# Pairing a minibinder with a strand of YbgC

The site on YbgC, an acyl-CoA thioester hydrolase from Bacillota, poses a mixed chemical problem. A strand offers backbone groups that need hydrogen-bond partners, while the aromatic and aliphatic side chains beside it need a complementary surface. An 87-residue minibinder has to satisfy both in one pose.

Target sequence: MITIREKVRFVETDMMGVVHHSNYFRWFEMGRVEFLRQAGVLLLDLMADGILFPITDVSCQYRASAKFDDSILIEATLAELSKAKMIFTFRILREKDGALLATGRTQNVFADTQGKVIRLPEPYYGKLMIGLSRE

Starting binder: GVRETAARIISRNLPEARVRLPNGDTITMKFRRNPDGSFEFLIRRDRADTDAALPVRMRFSLAPGLGPPFSDREILEALEIALAQLR

This is the structural model for those sequences.
Amino acid sequence: MITIREKVRFVETDMMGVVHHSNYFRWFEMGRVEFLRQAGVLLLDLMADGILFPITDVSCQYRASAKFDDSILIEATLAELSKAKMIFTFRILREKDGALLATGRTQNVFADTQGKVIRLPEPYYGKLMIGLSRE
Amino acid sequence: GVRETAARIISRNLPEARVRLPNGDTITMKFRRNPDGSFEFLIRRDRADTDAALPVRMRFSLAPGLGPPFSDREILEALEIALAQLR
């Protein structure tokens, strides 16, 4: 599991100061990319090797609103990994009171630049396996 | 286009719509509102050239939690984000 701290920006909110739903998916992506980075799997290296990981499943449970100037915690956990796919789970928390604002789940498949499903090669597979949740 | 079709299925609460893209791909959108105020899309893009790539599909759902049910505009915004992931 990794955690990112972010502050809700004004541009991310509606006229009432409430966060637009689009930000949850951006926050999930931020968590996923940071998880990969900390595992030593750099997006530029994947791209240079012609490895893509398009999303094939997304769910989000919106539990409470974040507002402008809230600090949030983005928790990302690699829940499942095979050579064909990875599944992340997410929690979005308000930092000041620990309130659970949203949960999420994404599935990515590994694919080549033509969109064909591939097996994730080394060293990427081994690096991600180190970060896999054992629970 | 796709956005206009999506807005129509949301506003009229239709369960499904299909759109043919100029390149021959087809987008199928299934839509459901639930009694608890949540909603779900199942979105599938079928490539015109099936020998070149597998179909891409996405299941997308959002629940309001303790808040009011989502408005049609909020639902459309969420769907547009999901559709952007299919590119």

All structures and binding effects here are computed, and only experiments could confirm them. Each step makes a substitution in the template, meaning the best design up to that point.

## 1. Gly65→Val

Binder Gly65 sits in a loop and grazes target Tyr62. With valine, computed binding goes down, so glycine stays. The variant has no reliable pose, leaving no contacts to interpret. The loop may need a backbone conformation that a β-branched residue adopts poorly.

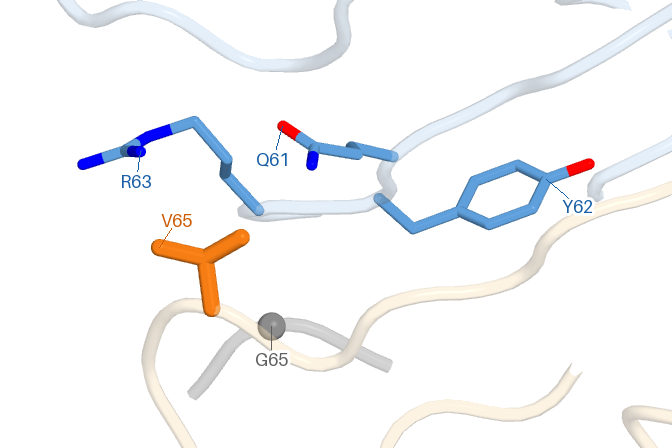
Gly65→Val, with the old residue in gray, the new side chain in orange and target Gln61, Tyr62 and Arg63 in blue. These views use one predicted model apiece and draw its polar contacts as dashes; the text counts only contacts that most of the models share.

## 2. Leu62→Lys

On the binder's fourth strand, Leu62 rests against target Cys60 and Tyr62. Lysine is expected to enhance affinity greatly, and it enters the template. It only brushes target Gln61 and Tyr62, so direct contacts do not explain the gain. A flexible, charged side chain may turn toward solvent and let the strands settle together.

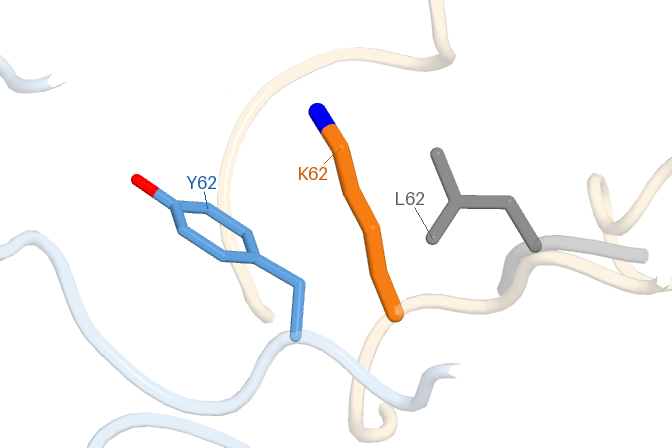
Leu62→Lys beside target Tyr62, with the old binder superimposed on the new pose.

## 3. Gln85→Phe

Gln85, in the binder's second helix, just reaches target Ile55. Phenylalanine is predicted to be neutral, and the template keeps glutamine. The ring lies more fully against Ile55, but that nonpolar contact apparently adds little.

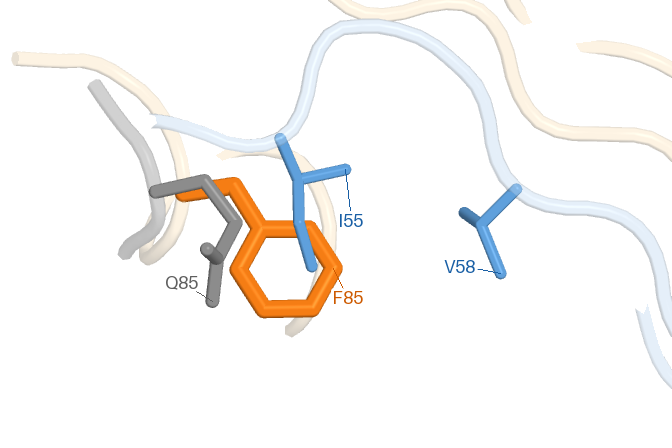
Gln85→Phe with target Ile55 and Val58.

## 4. Lys62→Met

Methionine replaces the binder lysine that skims target Gln61 and Tyr62. Predicted binding is much weaker, and lysine remains. Methionine leans on target His21 and Phe25, and the pose shifts. Binder Arg57 loses its backbone hydrogen bond to target Val58, while binder Met58 and Arg59 come away from target Phe25 and Ser59, respectively. Taken with leucine, this suggests that a hydrophobic residue here seeks burial at the expense of strand pairing.

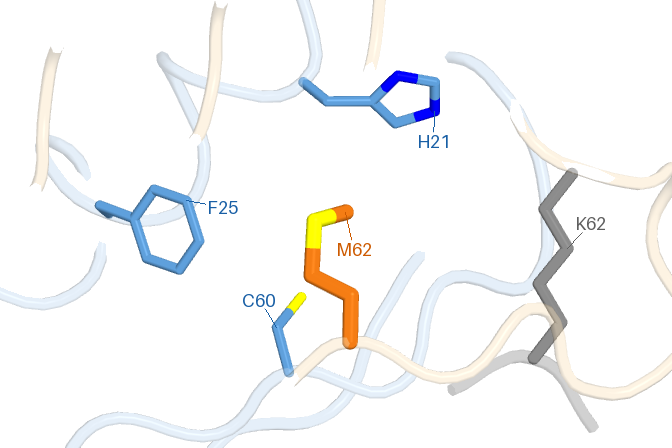
Lys62→Met near target His21, Phe25 and Cys60, with the old binder overlaid on the new pose.

## 5. Phe70→Tyr

Phe70, in a binder loop, lies against target His21. Adding a hydroxyl is expected to hurt, so phenylalanine is retained. Tyrosine keeps the His21 contact, which leaves the cause unclear. Its hydroxyl might give up water without finding a replacement partner.

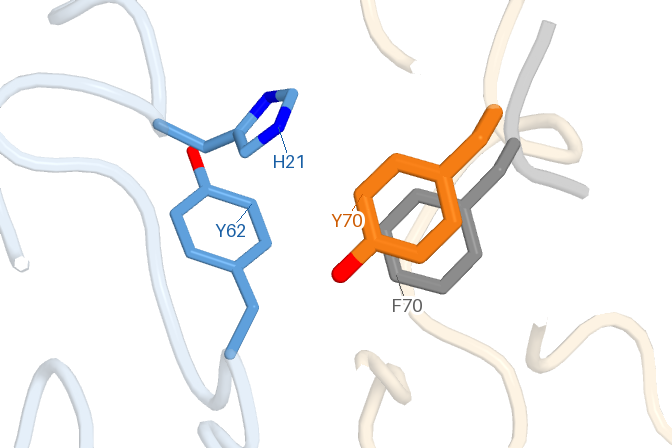
Phe70→Tyr with target His21 and Tyr62.

## 6. Lys62→Gln

Binder Lys62, in light contact with target Gln61 and Tyr62, becomes a neutral amide. The substitution is predicted to be deleterious and is not kept. Glutamine grazes the same residues plus target His21, while binder Met58 loses target Phe25 and binder Glu74 loses His21. Polarity alone seems insufficient, so lysine's charge or reach probably matters.

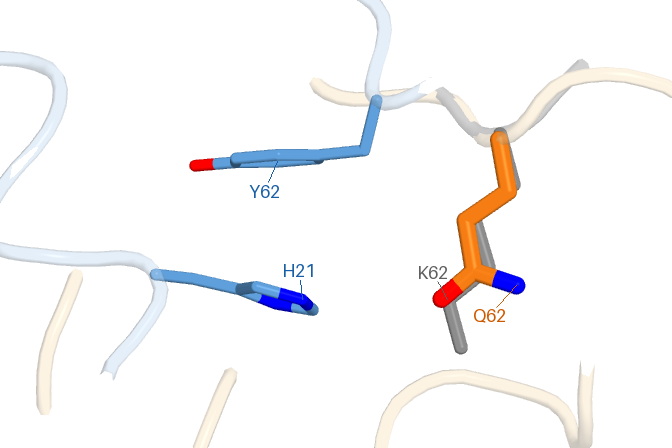
Lys62→Gln beside target His21 and Tyr62.

## 7. Gln85→Met

Binder Gln85, at the fringe of target Ile55, gives way to a flexible nonpolar side chain. Computed binding is essentially unchanged, as is the template. Methionine settles against Ile55 as phenylalanine does, suggesting that covering this residue offers little net benefit.

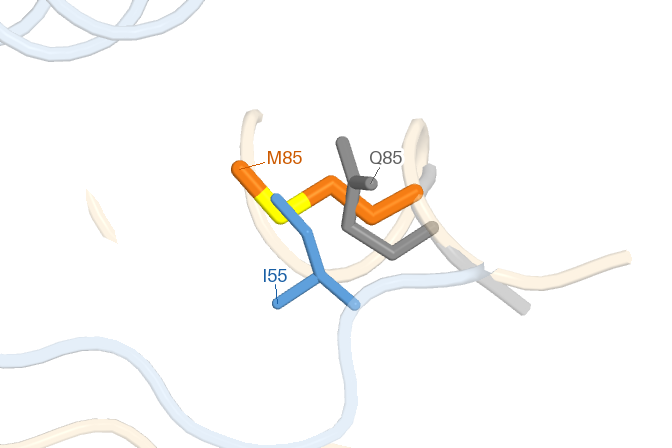
Gln85→Met next to target Ile55.

## 8. Leu66→Phe

Binder Leu66 lies in a loop across target Tyr62, Arg63 and Ala64. Phenylalanine is expected neither to help nor to hurt, and leucine stays. The ring keeps those contacts and extends to target Ser65, perhaps too peripheral a surface to matter.

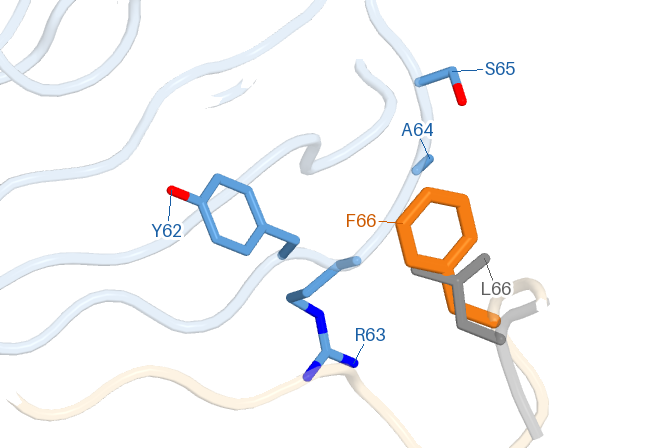
Leu66→Phe with target Tyr62, Arg63, Ala64 and Ser65.

## 9. Ile81→Leu

From the binder's second helix, Ile81 meets target Ser22 and Phe25. Predicted binding holds level with leucine, which is not adopted. It touches the same residues, while binder Phe60 trades target Phe25 for Tyr62. Either aliphatic isomer appears to cover this patch adequately.

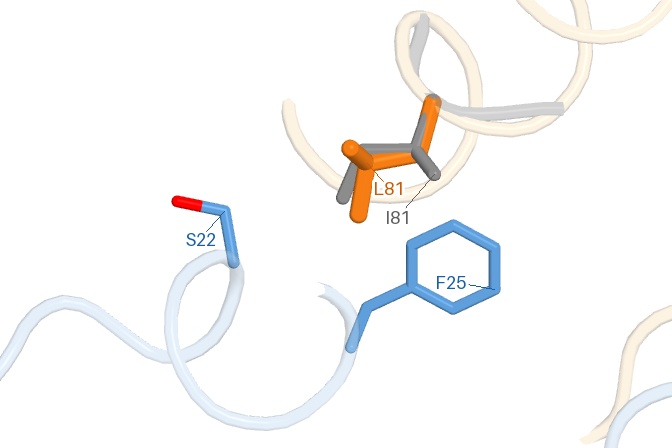
Ile81→Leu beside target Ser22 and Phe25.

## 10. Arg57→His

Arg57, on the binder's fourth strand, forms backbone hydrogen bonds with target Thr56 and Val58. Histidine is predicted to be neutral, so arginine remains. The same bonds persist, plausibly because main-chain pairing here depends little on the side chain.

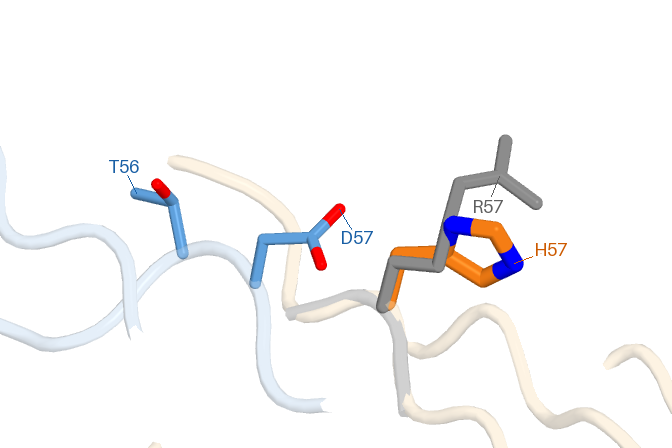
Arg57→His with target Thr56 and Asp57.

## 11. Ala63→Trp

Just past that strand, binder Ala63 makes a backbone hydrogen bond with target Tyr62 and touches target Arg63. Tryptophan is expected to reduce affinity, and the template keeps alanine. Both interactions survive and the indole adds contact with target Gln61, so the contacts do not account for the loss. Its bulk may constrain the loop.

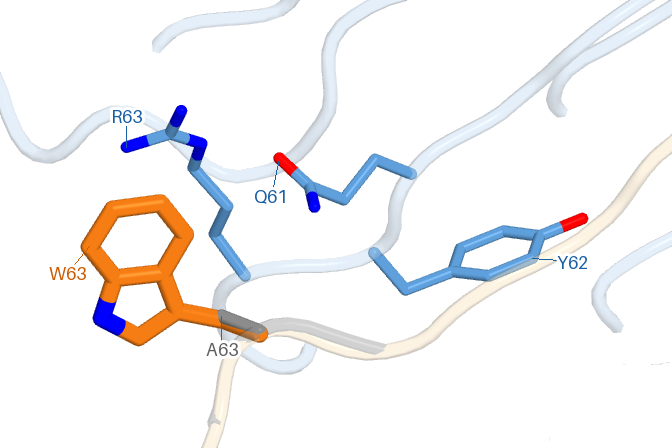
Ala63→Trp near target Gln61, Tyr62 and Arg63.

## 12. Ala78→His

Ala78, in the binder's second helix, has no persistent contact with the target. Computed binding goes up with histidine, which is carried forward. The imidazole nestles against target His21, Phe25 and Tyr62 and hydrogen-bonds to Tyr62, although binder Met58 loses Phe25. A polar ring probably suits this aromatic cluster because it both fills space and supplies a hydrogen-bond partner.

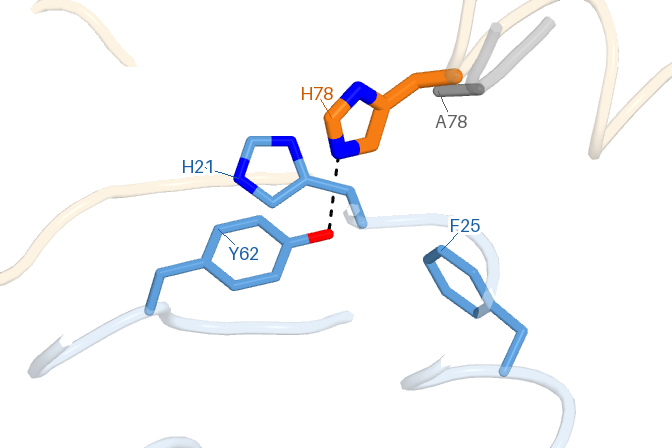
Ala78→His with target His21, Phe25 and Tyr62.

## 13. Leu66→Met

Binder Leu66 still spans target Tyr62, Arg63 and Ala64. Methionine leaves expected affinity about where it is and does not enter the template. It covers the same residues, so leucine's branching seems dispensable.

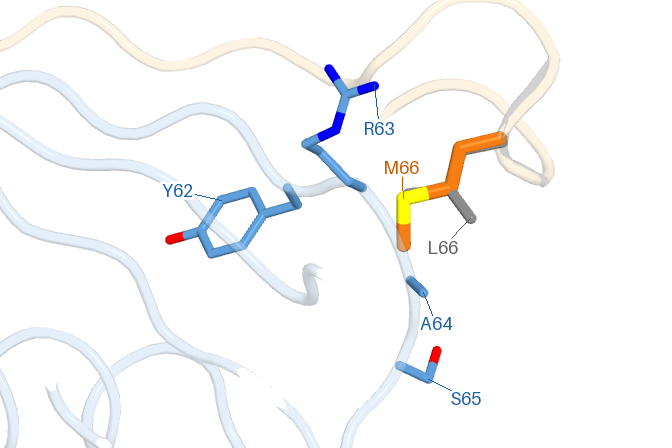
Leu66→Met beside target Tyr62, Arg63, Ala64 and Ser65.

## 14. Phe60→Val

Phe60, on the binder's fourth strand, presses against target Phe25 and Cys60. Predicted binding is stronger with valine, and this variant becomes the template. Valine contacts target Tyr62, and binder Met58 regains target Phe25. A smaller, strand-favoring residue may relieve crowding now that binder His78 occupies the aromatic cluster, though valine is untested without that histidine.

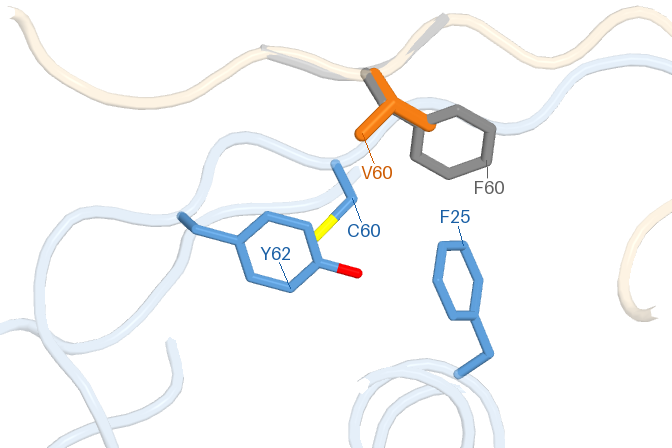
Phe60→Val with target Phe25, Cys60 and Tyr62.

## 15. Arg57→Met

In this template, binder Arg57 lies against target Asp57 while pairing with the backbone of target Thr56 and Val58. Computed binding hardly moves with methionine, so arginine stays. All these contacts are preserved, implying that positive charge here contributes little despite the neighboring carboxylate.

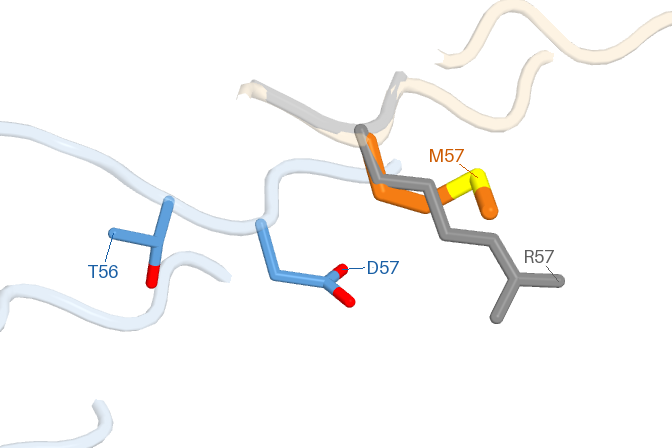
Arg57→Met next to target Thr56 and Asp57.

## 16. Leu66→Val

Valine shortens binder Leu66, which covers target Tyr62, Arg63 and Ala64. The substitution is predicted to be neutral and is left out. Valine retains only Arg63, while binder Ala63 picks up target Gln61. That contact may compensate, or the extent of packing here may simply matter little.

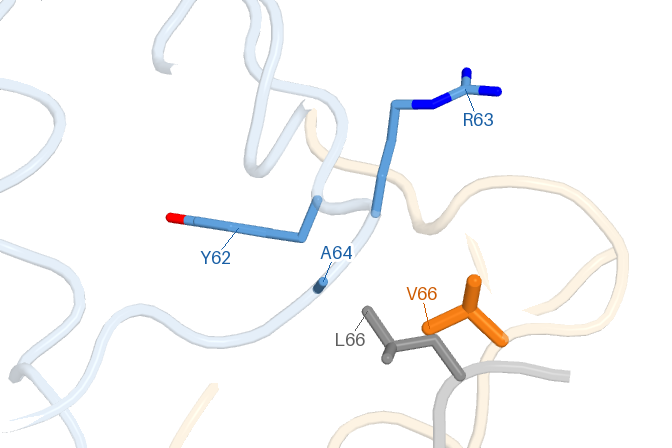
Leu66→Val with target Tyr62, Arg63 and Ala64.

## The resulting design

The best design comes from step 14 and carries Phe60→Val/Leu62→Lys/Ala78→His. Its predicted binding is much stronger than that of the starting binder, and its interface is modelled with confidence.

Final binder: GVRETAARIISRNLPEARVRLPNGDTITMKFRRNPDGSFEFLIRRDRADTDAALPVRMRVSKAPGLGPPFSDREILEHLEIALAQLR

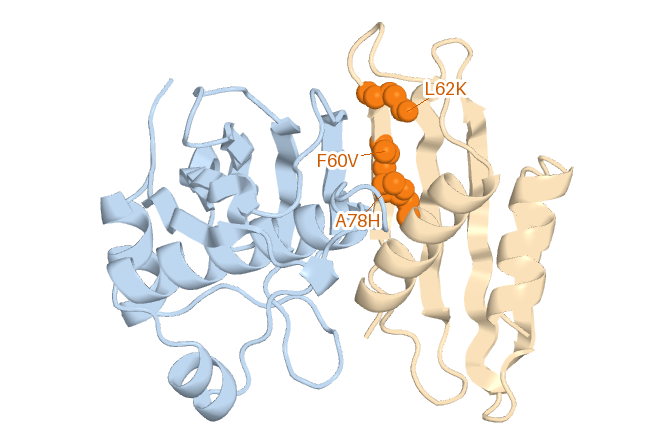
The whole final complex, with the target in pale blue, the binder in pale orange and the side chains of Phe60→Val/Leu62→Lys/Ala78→His as orange spheres.

## What this target wants

The predictions favor a binder strand paired along target Thr56, Val58, Cys60 and Tyr62, here through the backbones of binder Arg57, Arg59, Ser61 and Ala63. Binder Arg59 also forms a salt bridge with target Asp57, although no step tests its value.

Beside the strand, the models favor a close fit around target His21, Phe25 and Tyr62. On the binder, that means histidine at 78 for packing and hydrogen bonding, a compact valine at 60, an aliphatic residue at 81 and phenylalanine at 70. Binder Met58 adds cover over Phe25, while binder Glu74 and Glu77 meet His21. Binder position 62 does best with charged lysine among the residues tried.

The predictions argue against leucine, methionine or glutamine at binder position 62, tryptophan at 63, valine in place of Gly65, and a hydroxyl on Phe70. Binder positions 57, 66 and 85 tolerate every replacement tried, and extra contact at 66 or 85 brings no computed gain.